Q: A tyrosine on a loop, beside a largely helical surface, marks this site on the YraN family protein from Arcanobacterium hippocoleae. How does the nanobody meet it?

Target: MELTTKERTEIAAYTNRELGAWGEDLAVQMLATKGFSILARNWRCRYGEIDIVAFDPQDRAVIAMEVKTRRTVQSGLPEEAITVQKLQRLRILIVAWISAHREECRHLFWNELQVQVIAVDIRGDHYAIRYLREL

Starting nanobody: EVQLVESGGGLVQPGGSLRLSCAASGGTLSGYLVGWFRQAPGKEREFVAAIDWSSGSTAYADSVKGRFTISADNSKNTAYLQMNSLKPEDTAVYYCAKAGSGGGLDWGQGTLVTVSS

Here is the predicted structure of the unmutated complex.
């Protein structure tokens, strides 16, 4: 996906927080084009937070998602290790979501709970969105 | 701080049943989300089941849905994983985990389950 010159200039000036919010907005837009419903964003409870809670009507799945946005710069931490820790925590946190939102979710007739990490990578004049599926 | 100790693992034939226990000490489990994970040799630790004690809401991995049941007993400060219709692919070290107000998960030591003829 291409970035305009204006977008590249704006993103270059982003703080880490602003970059994260921009990446989350892209993830939400991409999920909507795939036919997912967005049930919540940045939901917090006493156990932690979930960046996106979405519903996939084809799988009838409620999905807890973490969004990771980065510039195309090598980091010191392995992406796989960070992803595994986040998935493990999200597996527990989605139960708290369901507990707090049982009435709102009844009409969905969901039968599956999933967790995913979405990576948004900025690569020069482009960005890429990847699903890092649960292992 | 709450410490977790798993028990109930052992050797069982395919089709058999086991019940795992996750007992807490140093506090109550009722303030936590509690789950079970498992790790087979050479594989990543994978999610099995979780429960929110306040509501009784549960979640299961697809590979165990319909065969495993997670539950909790407040009077014994213990979470359970009832495992029925066991298969050789269920062979793993099973870990109890909890999530509270802090980051990450806190793990027990694990209990070995072997499903073999």
């Amino acid at each position: 996906m291409e970035l305009t010159t204006k977008e590249r200039t704006e993103i270059a000036a982003y703080t880490n927080r602003e970059l994260g919010a921009w990446g989350e907005d892209l993830a939400v837009q991409m999920l909507a084009t795939k036919g997912f419903s967005i049930l919540a964003r940045n939901w917090r409870c006493r156990y932690g937070e979930i960046d996106i809670v979405a519903f996939d009507p084809q799988d009838r799945a409620v999905i807890a998602m973490e969004v990771k946005t980065r510039r195309t710069v090598q980091s010191g931490l392995p992406e796989e290790a960070i992803t595994v820790q986040k998935l493990q925590r999200l597996r527990i946190l989605i139960v708290a979501w369901i507990s707090a939102h049982r009435e709102e979710c009844r009409h969905l007739f969901w039968n599956e709970l999933q967790v995913q990490v979405i990576a948004v990578d900025i690569r020069g004049d482009h960005y890429a969105i990847r699903y890092l599926r649960e292992l | 701080e709450v410490q977790l100790v798993e028990s109930g693992g052992g050797l069982v034939q395919p089709g058999g049943s086991l019940r795992l226990s996750c007992a807490a000490s140093g506090g109550t489990l009722s303030g936590y989300l509690v789950g079970w994970f498992r790790q087979a040799p050479g594989k990543e630790r994978e999610f099995v089941a979780a429960i929110d004690w306040s509501s009784g809401s549960t979640a299961y991995a697809d590979s165990v849905k319909g065969r495993f049941t997670i539950s909790a007993d407040n009077s014994k400060n213990t979470a359970y994983l009832q495992m029925n219709s066991l298969k050789p692919e269920d062979t793993a070290v099973y870990y109890c985990a909890k999530a509270g107000s802090g980051g990450g998960l806190d793990w027990g030591q694990g209990t070995l389950v072997t499903v073999s003829s």

A: All structures and binding outcomes here are computed predictions, not assay measurements. With each chain numbered sequentially, binder Leu33 lies against target Tyr47, Ile92, Leu93 and Ala96. Among the nanobody's binding loops, CDR2 hydrogen-bonds to target Ser99, and CDR3 to target Arg89. Each candidate is compared with its parent, the best design so far.

Q: What is the expected outcome of D52W in CDR2 with G100R in CDR3?

A: Predicted binding is impaired, so the parent stays. Binder Asp52 hydrogen-bonds to target Ser99, while binder Gly100 skims target Arg46, Tyr47 and Arg89. The candidate has no reliable placement. Bulk or charge repulsion could be responsible, but the edits cannot be separated.

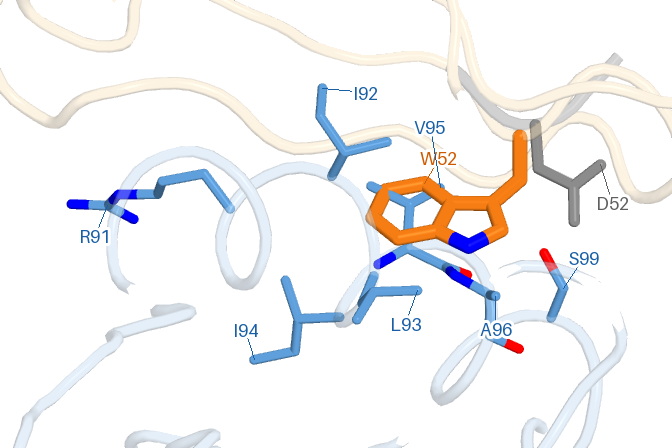
D52W overlaid on the parent's pose, with the old side chain gray, the new orange, and target residues including Val95, Ala96 and Ser99 blue. Here and below, any dashes link polar atoms that lie close in one sampled model; some don't hold up in repeat predictions, and the text doesn't count them.

Q: What is the consequence of G35Y in CDR1 with A99Q and L105K in CDR3?

A: Reduced predicted binding, and nothing is kept. Binder Gly35 and Ala99 graze target Ile92, and binder Leu105 rests against target Gln88, Arg89 and Ile92. The new pose is uncertain; larger or more polar groups may suit that hydrophobic spot poorly.

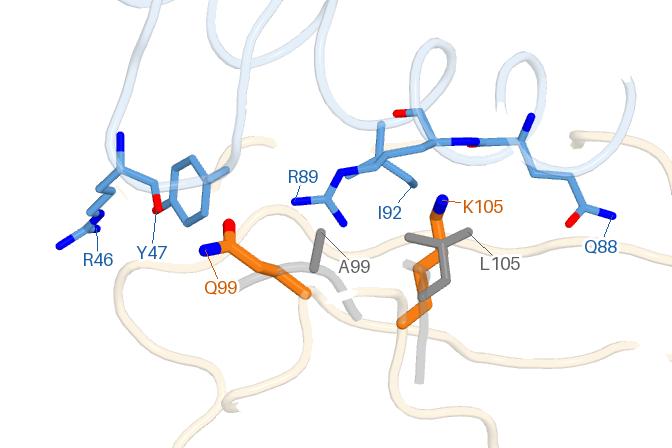
L105K and A99Q overlaid on the parent's pose, with target Tyr47, Gln88, Arg89 and Ile92.

Q: Gain, loss or no change from Y32Q in CDR1?

A: A predicted gain, making this the parent. The binder's tyrosine only brushes target Tyr47, and glutamine brushes target Arg46 too, which hardly explains the result. Nearby adjustments may matter: binder Leu33, Asp62 and Ala99 gain contact with target Val95, Glu112 and Tyr47, respectively.

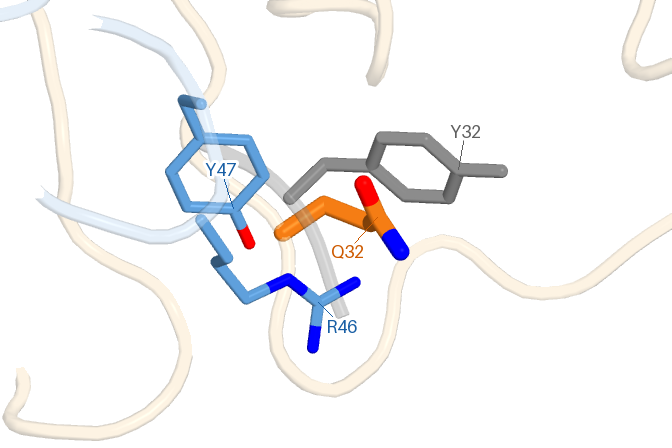
Y32Q beside target Arg46 and Tyr47.

Q: Should I expect L33F, S57A and A99G, one in each CDR, to change binding?

A: Expect it to stay about the same, though in a different pose. Binder residue 33 trades target Tyr47 and Ile92 for Ile98, Ser99 and Trp110, keeping Val95. Binder residue 57 loses its hydrogen bond to target Arg102 and meets Trp110, while binder residue 99 leaves target Tyr47. The parent stays.

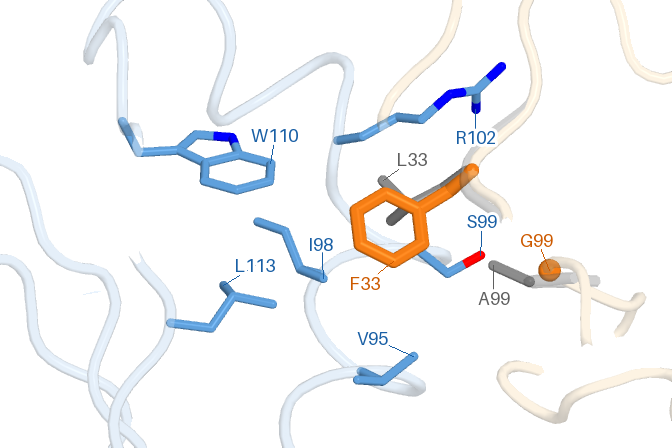
L33F and A99G, with the parent overlaid on the new pose, near target Val95, Ile98, Ser99 and Trp110.

Q: What's the likely effect of D52F in CDR2 with G103D in CDR3?

A: A large predicted loss, so neither is kept. Phenylalanine cannot reproduce binder Asp52's hydrogen bond to target Ser99, and binder Gly103, lightly touching target Arg89, becomes charged. Without a dependable pose, the cause remains open.

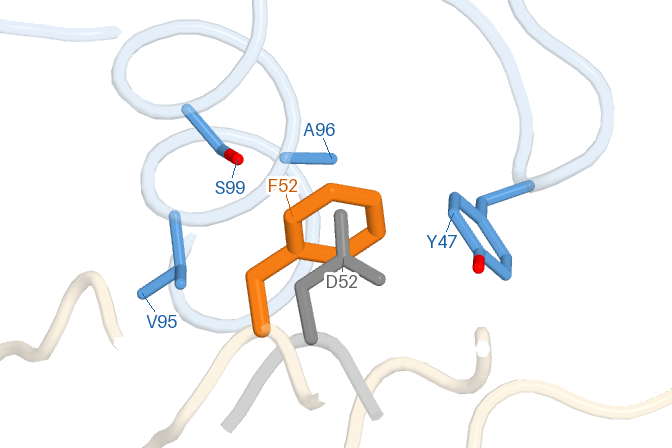
D52F with target Tyr47, Val95, Ala96 and Ser99.

Q: How does S55G in CDR2, with A99V and G103D in CDR3, compare with the parent?

A: Predicted binding improves, and all three carry forward. Binder Gly55 gives up serine's side-chain hydrogen bonds to target Ser99 and Arg102 but keeps the backbone bond to Arg102. Binder Val99 sits against target Ile92, whereas alanine lies against Tyr47. Binder Asp103 forms a salt bridge with target Lys86.

The binder also gains hydrogen bonds from Ser57 to target Ser99 and from its Gly100 and Gly102 backbone to target Arg89, while its Leu33 and Asp62 slip off target Val95 and Glu112. Hydrophobic fit and charge pairing plausibly help, but no single edit can take credit.

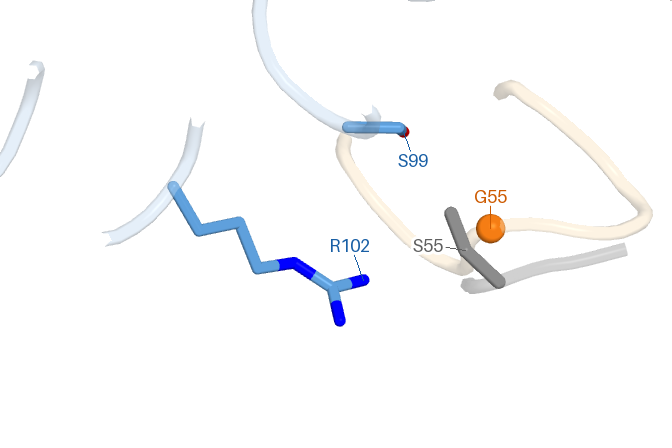
S55G beside target Ser99 and Arg102.

Q: What is the consequence of D52F alone on this parent?

A: Reduced predicted binding, so it is dropped. The ring contacts target Tyr47 and Ser99, and binder Leu33 regains target Val95, but the aspartate's hydrogen bond to target Ser99 disappears. Extra packing apparently does not repay that loss.

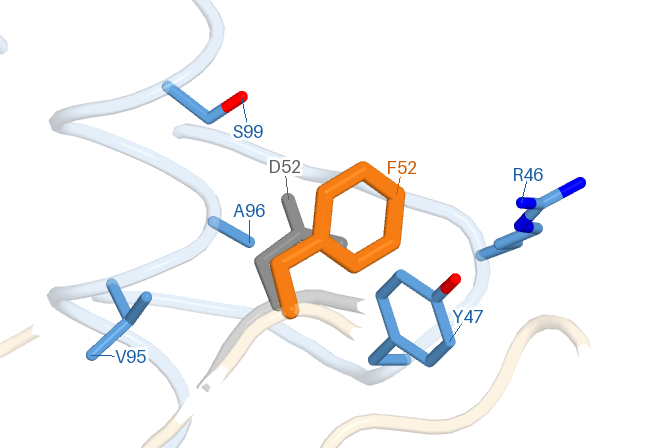
D52F among target Arg46, Tyr47, Val95, Ala96 and Ser99.

Q: Gain, loss or no change from D52F with A59T, both in CDR2?

A: A predicted loss, and the parent stays. Binder Thr59 presses against target Val95 and Leu113, which alanine scarcely reaches. Binder Phe52 contacts target Tyr47, Val95, Ala96 and Ser99, but binder positions 52 and 57 both stop hydrogen-bonding to that serine, which may outweigh the packing.

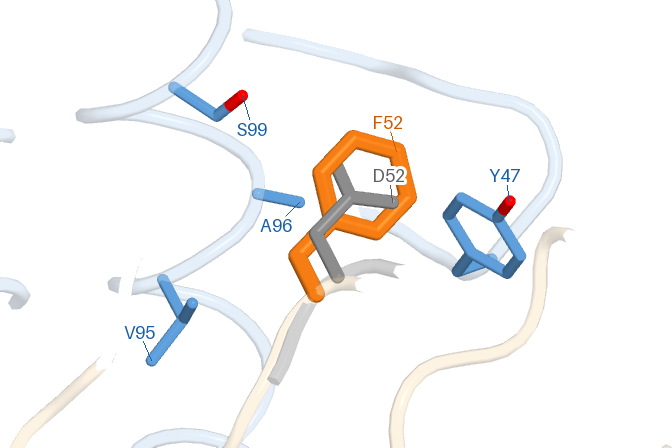
D52F near target Tyr47, Val95, Ala96 and Ser99.

Q: Should I expect A50S with D52F, again in CDR2, to change binding?

A: Expect a change for the worse; neither is kept. Binder residue 50 touches target Ile92 as either alanine or serine. Binder Phe52 again swaps the hydrogen bond to target Ser99 for packing, suggesting the same weakness.

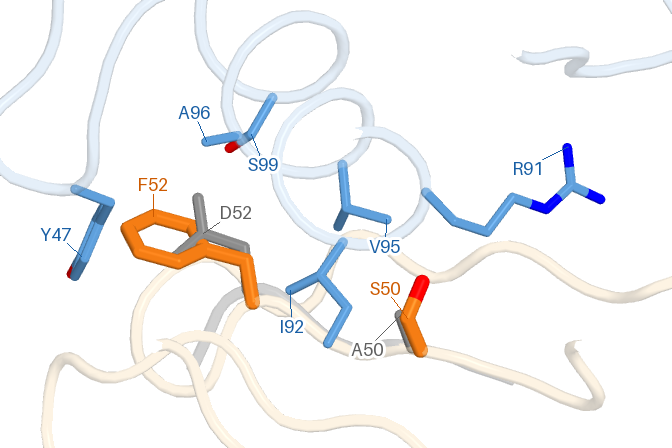
D52F and A50S with target Tyr47, Ile92, Val95 and Ser99.

Q: What's the likely effect of G100Q in CDR3?

A: A predicted loss, so glycine stays. The backbone hydrogen bond to target Arg89 survives, leaving the result unexplained by contacts. Perhaps the loop needs glycine's small size or conformational freedom.

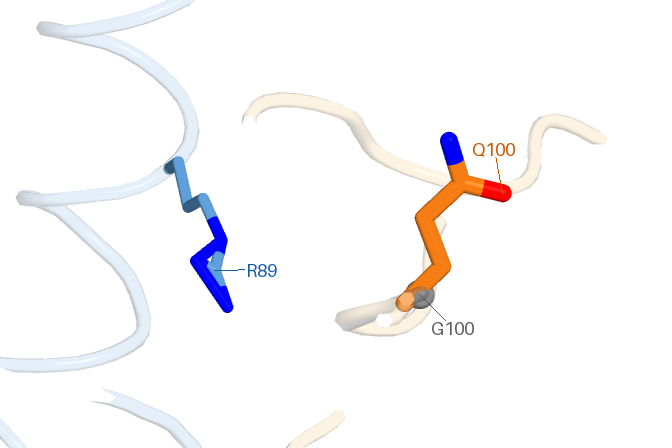
G100Q beside target Arg89.

Q: What is the expected outcome of G31A, D52G and G104N, one in each CDR?

A: Predicted binding is impaired, and the parent stands. Binder residue 31 keeps its backbone bond to target Tyr47 but loses that to Arg46. Binder Gly52 forfeits the bond to target Ser99, while binder Asn104 retains the backbone bond to target Arg89. The losses may outweigh a new backbone bond between binder Arg45 and target Gln88, and contact between binder Val99 and target Tyr47.

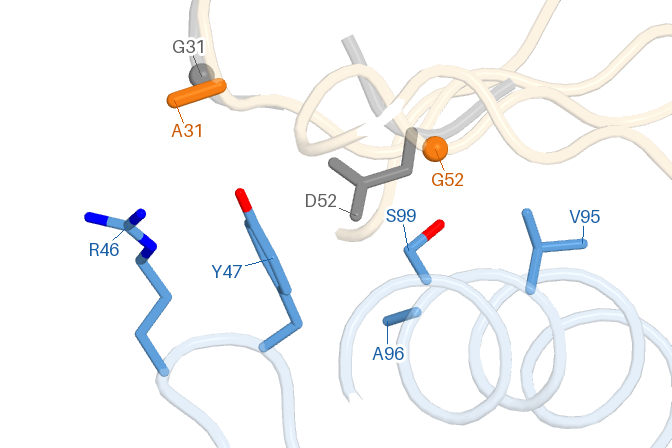
D52G and G31A with target Arg46, Tyr47, Val95 and Ser99.

Q: What follows from S57Y in CDR2 with G100T in CDR3?

A: Reduced predicted binding; neither carries forward. Binder Tyr57 spreads over target Val95, Ile98, Ser99, Arg102 and Trp110, but lacks serine's hydrogen bonds to Ser99 and Arg102. Binder Thr100 keeps the backbone bond to target Arg89. Either the missing bonds or the missing glycine could matter.

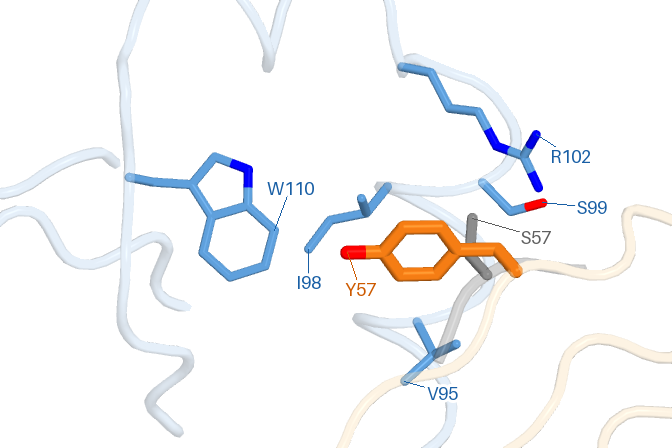
S57Y with target Val95, Ile98, Ser99, Arg102 and Trp110.

Q: Gain, loss or no change from Q32F in CDR1 with S54Q and S57Q in CDR2?

A: A large predicted loss, leaving the parent in place. The pose shifts: binder Phe32 has no stable contact, and binder residue 54 drifts from the edge of target Arg46 and Tyr47 toward Arg102. Binder residue 57 exchanges its bonds to target Ser99 and Arg102 for contact with Trp110. Binder Gly31 also loses its backbone bonds to target Arg46 and Tyr47, so both loops seem less anchored.

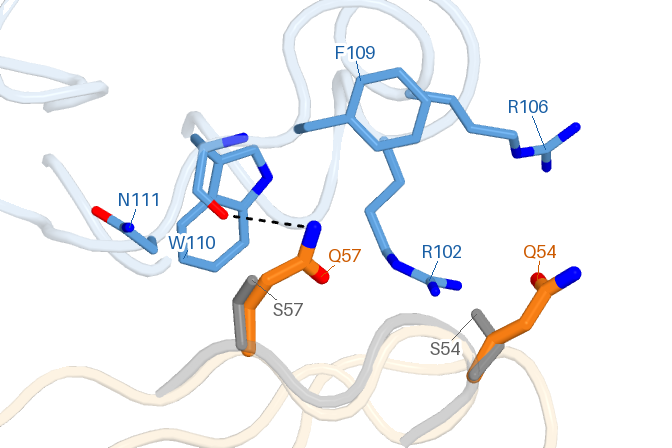
S57Q and S54Q, with the parent overlaid on the new pose, near target Arg102, Arg106 and Trp110.

Q: Should I expect L33P in CDR1 with A59T in CDR2 to change binding?

A: Expect a change for the better, and both are kept. Binder Pro33 holds leucine's contacts with target Tyr47, Ile92 and Ala96, though not Leu93. Binder Thr59 firms up alanine's faint contact with target Val95 and Leu113. Binder Gln32, Ala50 and Asp52 now settle against target Tyr47, Val95 and Ala96, respectively.

Hydrogen bonds from binder Gly31, Lys65 and Gly100 to target Arg46, Asn111 and Arg89, respectively, are lost. Compact proline may allow closer seating, although neither edit is isolated.

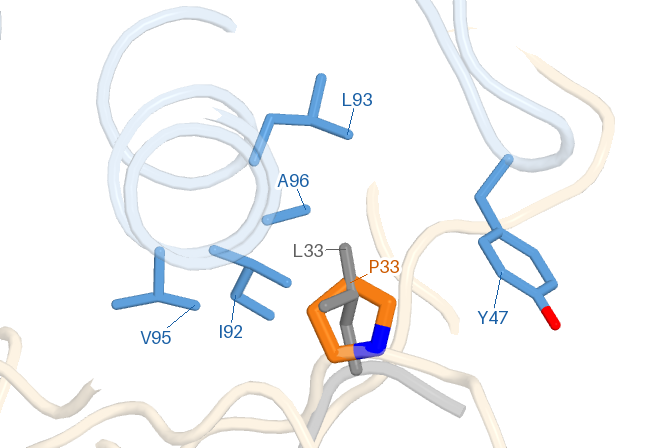
L33P among target Tyr47, Ile92, Leu93, Val95 and Ala96.

Q: What's the likely effect of G31R and Q32R in CDR1 with L105Q in CDR3?

A: A large predicted loss, so the parent stays. Binder Gly31 bonds through its backbone to target Tyr47, binder Gln32 leans on that tyrosine, and binder Leu105 covers target Gln88, Arg89 and Ile92. No trustworthy pose emerges after the edits. Positive charge near target Arg46 and lost hydrophobic cover are both plausible causes.

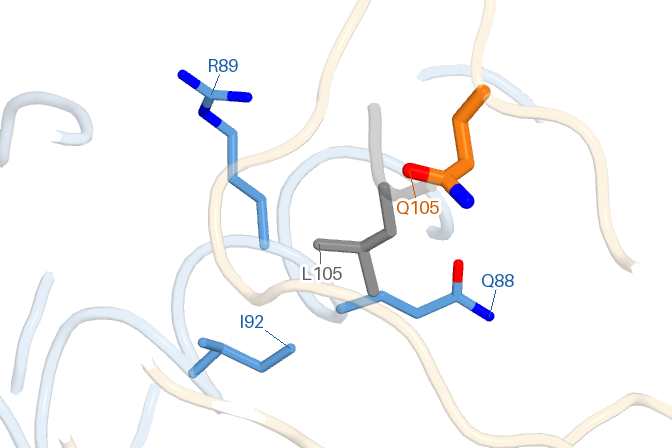
L105Q overlaid on the parent's pose, with target Gln88, Arg89 and Ile92.

Q: Which design is best overall?

A: The one carrying Y32Q, L33P, S55G, A59T, A99V and G103D. It is predicted to bind far better than the start, with a confidently modelled interface.

Its sequence: EVQLVESGGGLVQPGGSLRLSCAASGGTLSGQPVGWFRQAPGKEREFVAAIDWSGGSTTYADSVKGRFTISADNSKNTAYLQMNSLKPEDTAVYYCAKVGSGDGLDWGQGTLVTVSS

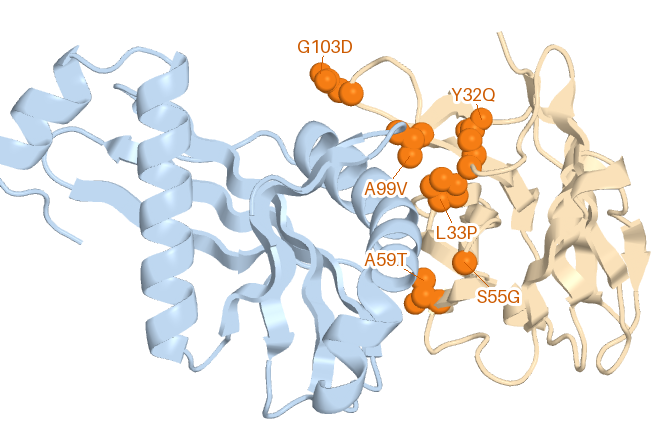
The final complex, with the target pale blue, the binder pale orange and side chains that differ from the start as orange spheres.

Q: What does this target want from a binder?

A: The predictions favor hydrophobic cover for target Ile92 from binder Pro33, Phe37, Val99 and Leu105, with binder Gln32, Pro33 and Val99 against target Tyr47 and modest side chains, binder Ala50 and Thr59, against target Val95. They favor small polar groups, binder Asp52 and Ser57, hydrogen-bonding around target Ser99 and Arg102, and a glycine-rich CDR3 offering its backbone to target Arg89. Binder Asp103 remains, but its salt bridge is not among the final contacts.

They disfavor phenylalanine at binder position 52 and glutamine at 100. Less certainly, because those edits come in groups, they disfavor enlarging binder Ser57, making Leu105 polar or adding arginines to CDR1. Around target Ser99, they prefer preserved hydrogen bonds to extra aromatic packing.